Student: The target is an alkaline proteinase inhibitor/outer membrane lipoprotein Omp19 domain-containing protein from Alphaproteobacteria.

Target sequence: MRSFQSKPNPKSSRAAIITAALVTALFSMSAEAKPKKPTGLRGGNAAVATPANPAQAWLGQSIWRATSCDKKENFQTFSFTPTPQVEVGSGRKGEGEKLELLRVGTSTEGLIEIETRVCAPVGCNQTVERYKKIGPSQMQEWHFEGRLPEHQPYVLVRDGQAVDGSGPGRLFNRCTN

Starting minibinder: MKIEALMGRLYGRNLTEEEFLEIVEEFLEDVDPDDEEDVELFKIAVLVNGAQRGISDDYLDDFIDSYLYD

All structures and binding changes discussed here are computed predictions, not measurements.

What does the binder substitution Tyr11Phe do?

Tutor: Predicted affinity is about the same. Binder Tyr11 rests against target Leu99 and Phe144 and hydrogen-bonds to target Glu129. Phenylalanine loses that bond, but keeps the packing and adds target Thr127, so the hydroxyl seems dispensable. The starting design remains the reference, the best so far.

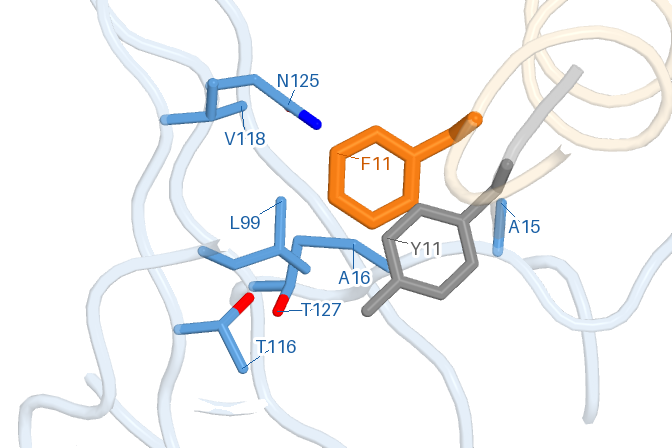
Tyr11Phe, with the old side chain gray, the new one orange, and target residues including Leu99 and Thr127 blue. Dashes in these pictures mark polar contacts in a single prediction; the text follows the consensus of the predictions, so the two can differ.

Student: What about Ile3Tyr/Gln52Met?

Tutor: It ranks worse. In the reference, binder Ile3 touches target Leu148, while binder Gln52 lies against target Glu97 and Val118 and hydrogen-bonds to the Lys98 backbone. Methionine's side chain cannot replace that bond, but the variant has no reliable placement, so the cause is uncertain.

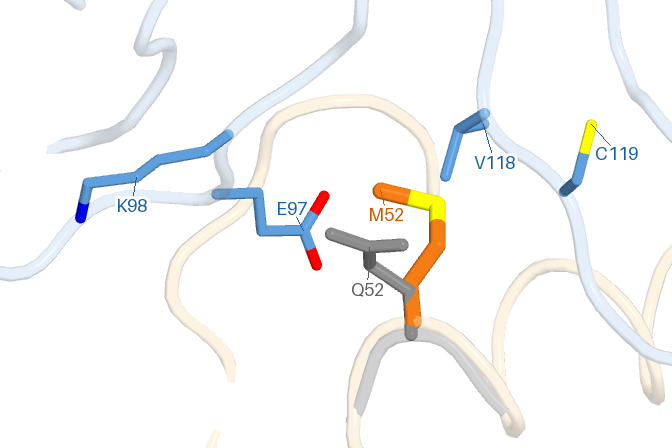
Gln52Met overlaid on the reference pose, near target Glu97, Lys98 and Val118.

Student: And Met7Ile/Leu41Phe?

Tutor: The pair is predicted to weaken binding. Binder Met7 normally meets target Tyr154, and binder Leu41 meets target His151. The replacements are still hydrophobic, so shape may matter, but the modelled complex is too uncertain to say where.

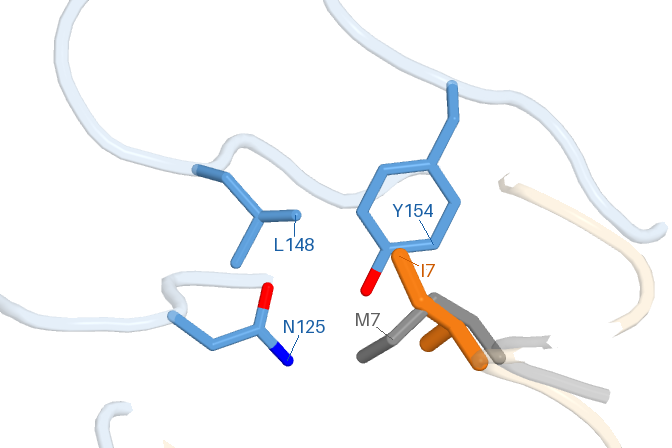
Met7Ile overlaid on the reference pose, beside target Leu148 and Tyr154.

Student: How does Tyr11Met/Asn14Leu fare?

Tutor: It ranks level with the reference and is not kept. Binder Met11 retains target Phe144 and reaches Tyr154, giving up Leu99 and the bond to Glu129. Binder Leu14 still touches target Ser90 but loses asparagine's hydrogen bond to the target's Glu95 backbone. Gains and losses may cancel.

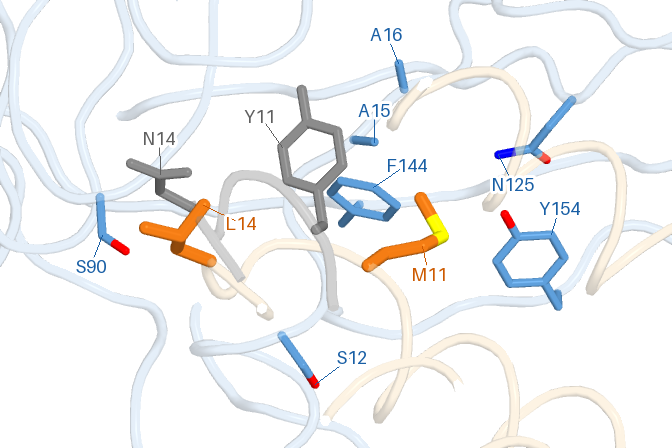
Tyr11Met/Asn14Leu with target Ser90, Phe144 and Tyr154.

Student: What happens with Val48Ile?

Tutor: Predicted affinity is far higher, and this becomes the reference. Valine, on the binder's third helix, only grazes the target between Val118 and Asn125. With the binder repositioned, isoleucine settles against target Val122, Gly123, Cys124 and Pro149. Its extra carbon probably fills a largely nonpolar space that valine leaves open.

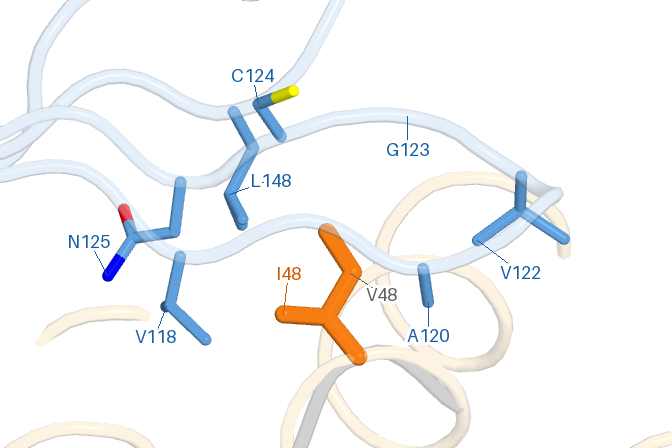
Val48Ile near target Val122, Gly123 and Cys124, with the old binder overlaid on the new pose.

Student: On that background, what about Arg53Lys/Gly54Asp?

Tutor: It is expected to enhance affinity, and both substitutions carry forward. Binder Arg53 hardly reaches target Glu97 in the reference, whereas lysine forms a salt bridge with it. Binder position 54 has no persistent contact before or after. As the pose adjusts, binder Tyr11 gains a hydrogen bond to target Thr116, and binder Ala51 leaves target Ala120. The charge pairing is a plausible cause, though neither substitution is tested alone.

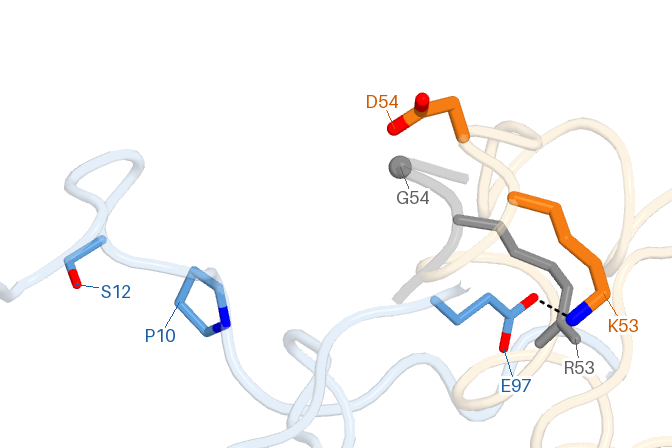
Arg53Lys/Gly54Asp with target Pro10, Ser12 and Glu97.

Student: And Tyr11Trp/Ile48Leu?

Tutor: That variant is predicted to bind far worse. Binder Leu48 touches only target Asn125, abandoning isoleucine's broad patch. Binder Trp11 keeps target Leu99 and Phe144 and trades Thr127 for Val118, but lacks tyrosine's hydrogen bonds. Binder Lys53 also loses its salt bridge. Leucine's different branching, tryptophan's bulk or both could be responsible.

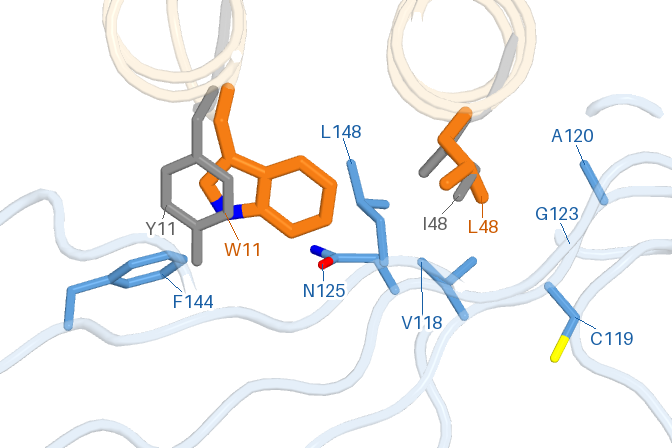
Tyr11Trp/Ile48Leu near target Val118, Asn125 and Phe144, with the old binder overlaid on the new pose.

Student: What does Asp57Glu do?

Tutor: It is predicted to strengthen binding and joins the reference. Aspartate, on the binder's fourth helix, just brushes target Pro121, while glutamate lies against its ring. The charge is unchanged, so longer reach is the likely benefit, even though the shifted pose costs binder Tyr11 its bond to target Thr116.

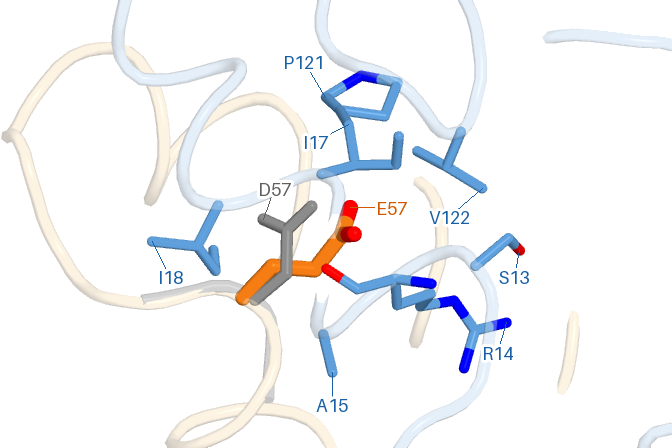
Asp57Glu near target Pro121 and Val122, with the old binder overlaid on the new pose.

Student: How about Met7Tyr/Leu41Gln?

Tutor: It ranks far worse. In the reference, binder Met7 contacts target Tyr154, and binder Leu41 contacts target Leu148 and His151. A rigid ring might crowd the first site and a polar amide might suit the second poorly, but there is no dependable pose to check either idea.

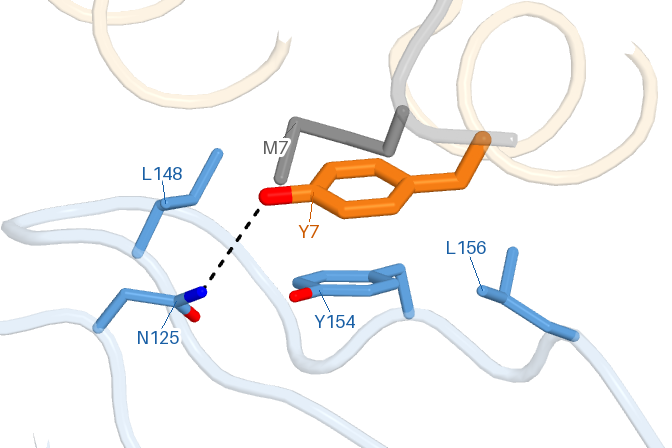
Met7Tyr with target Leu148, Tyr154 and Leu156.

Student: What comes of Asn14Phe/Glu36Pro?

Tutor: Predicted affinity is far lower. Asn14, in a binder loop, sits against target Gly89 and Ser90 and hydrogen-bonds to the backbones of Ser90 and Glu95. Phenylalanine loses this network and merely skims Ser90. Binder position 36 makes no lasting contact either way, although proline could disturb the third helix. This round cannot separate the two effects.

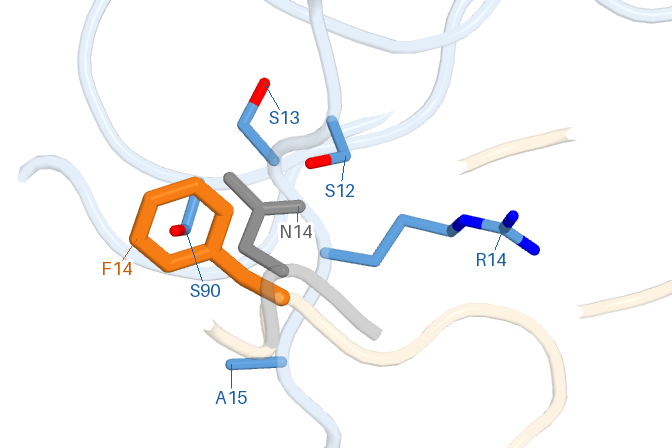
Asn14Phe near target Ser90, with the old binder overlaid on the new pose.

Student: And Glu40Leu/Leu41Ile?

Tutor: The pair is expected to reduce affinity. Leucine removes the negative charge that binder Glu40 holds near target Glu150, and binder Ile41 keeps target Leu148 and His151, so these local contacts do not explain the result. The pose does move, and binder Asn14 loses a hydrogen bond to the target's Ser90 backbone, which may contribute.

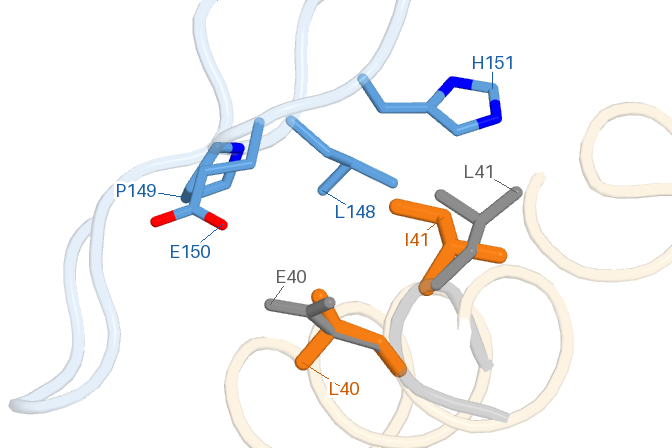
Glu40Leu/Leu41Ile near target Leu148, Glu150 and His151, with the old binder overlaid on the new pose.

Student: What about Glu36Asp/Leu41Phe?

Tutor: It is predicted to bind much worse. Binder Phe41 keeps target His151 but loses Leu148. Binder Ile44 also comes off that leucine, although binder Ile48 gains contact with target Pro149. Binder position 36 still has no stable partner. The larger ring may pry the helix away from target Leu148, but its effect is not isolated.

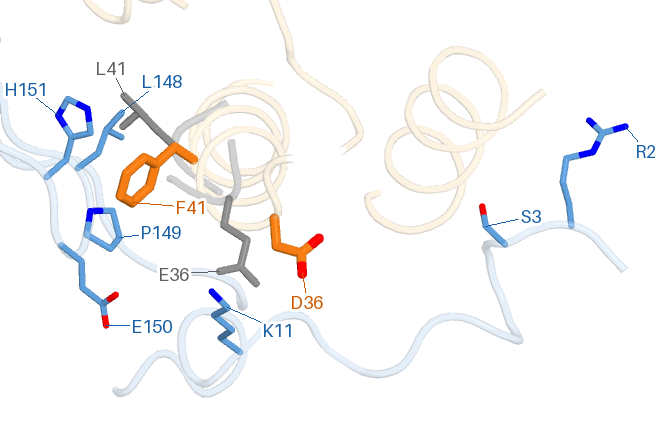
Glu36Asp/Leu41Phe with target Leu148, Pro149 and His151.

Student: Does Asp65Asn change anything?

Tutor: Predicted affinity is essentially unchanged, so the reference stays. Neither side chain on the binder's fourth helix consistently meets the target. Binder Gly12 gains a backbone hydrogen bond to target Glu97, without evident benefit.

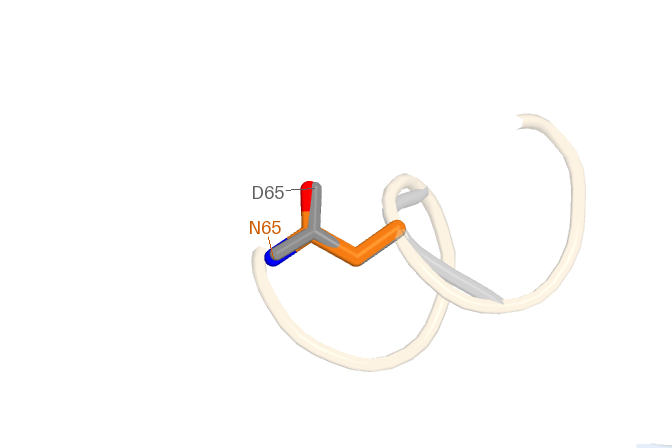
Asp65Asn, with the old binder overlaid on the new pose and no target residue close enough to draw.

Student: What does Asn14Phe do alone?

Tutor: It ranks worse. The ring finds target Asn74, Gly89 and Ser90, but that packing apparently cannot repay asparagine's lost hydrogen bonds. Binder Leu41 also slips off target Leu148. The drop is smaller than with Asn14Phe/Glu36Pro, suggesting that proline adds a cost in that pair.

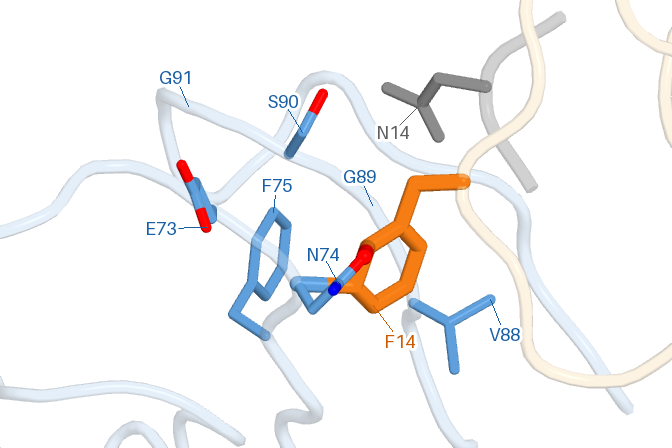
Asn14Phe with target Asn74, Gly89 and Ser90.

Student: And Phe63Tyr?

Tutor: It is predicted to bind about as well as the reference and is not kept. Neither ring holds a target contact. Binder Gly12 gains a backbone bond to target Glu97, while binder Asn14 and Leu41 lose packing against target Gly89 and Leu148, respectively.

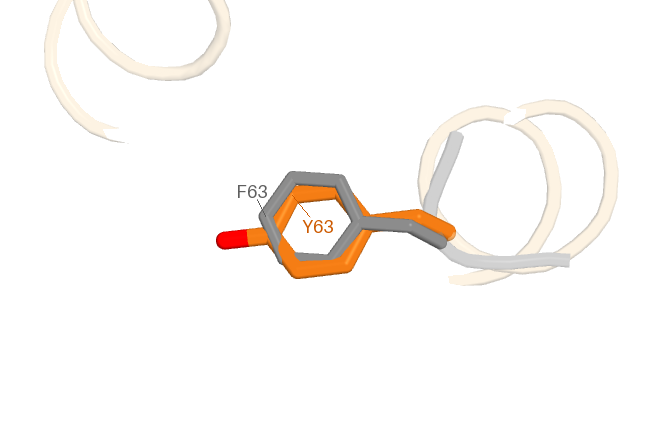
Phe63Tyr, with no target residue close enough to draw.

Student: How does Asn14Phe/Asp58Glu fare?

Tutor: Predicted affinity is lower. Binder Phe14 lies against target Asn74, Val88 and Gly89, again without asparagine's hydrogen bonds, and binder position 58 has no regular partner in either form. Binder Leu41 loses target Leu148. Gains elsewhere, including a hydrogen bond from binder Gln52 to target Glu97, seem not to compensate.

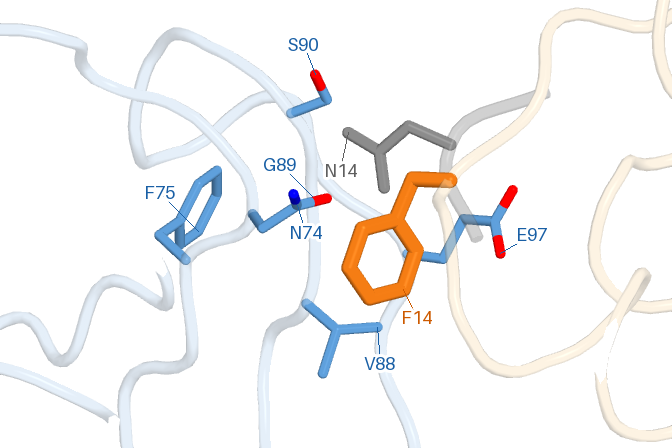
Asn14Phe near target Asn74, Val88 and Gly89, with the old binder overlaid on the new pose.

Student: Which design is best overall?

Tutor: The one carrying Val48Ile/Arg53Lys/Gly54Asp/Asp57Glu. It ranks far better than the start, and its interface is predicted with confidence.

Final sequence: MKIEALMGRLYGRNLTEEEFLEIVEEFLEDVDPDDEEDVELFKIAVLINGAQKDISEDYLDDFIDSYLYD

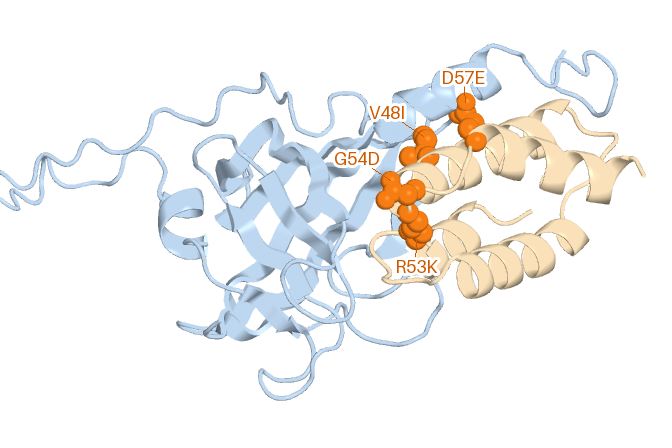
The whole final complex, with the target pale blue, the binder pale orange and side chains that differ from the start as orange spheres.

Student: So what does this target want from a binder?

Tutor: The predictions favor a closely fitted hydrophobic face on the binder's third helix. Ile48 gives the largest gain and covers target Val122 through Asn125. Beside it, binder Leu47 meets target Val122, while binder Leu41 and Ile44 cover target Leu148, Pro149 and His151. From the first helix, binder Ile3 meets target Leu148, and binder Glu4 and Met7 meet target Tyr154. Binder position 11 supplies hydrophobic contact with target Phe144, where tyrosine and phenylalanine rank alike in the starting design.

Around that core, they favor binder Asn14 bonding to the target backbone at Ser90 and Glu95, binder Gln52 against target Glu97 and Val118, and binder Glu57 reaching target Pro121. Binder Lys53, introduced together with Asp54, offers a positive charge to target Glu97.

They disfavor phenylalanine at binder position 14. Every variant replacing binder Met7 or Leu41 also ranks worse, as do Ile3Tyr/Gln52Met and Tyr11Trp/Ile48Leu, though paired substitutions leave the blame uncertain. Conservative changes at binder positions 63 and 65, off the interface, make little difference. The predicted gains accompany small adjustments of reach and shape where a side chain almost meets the target already.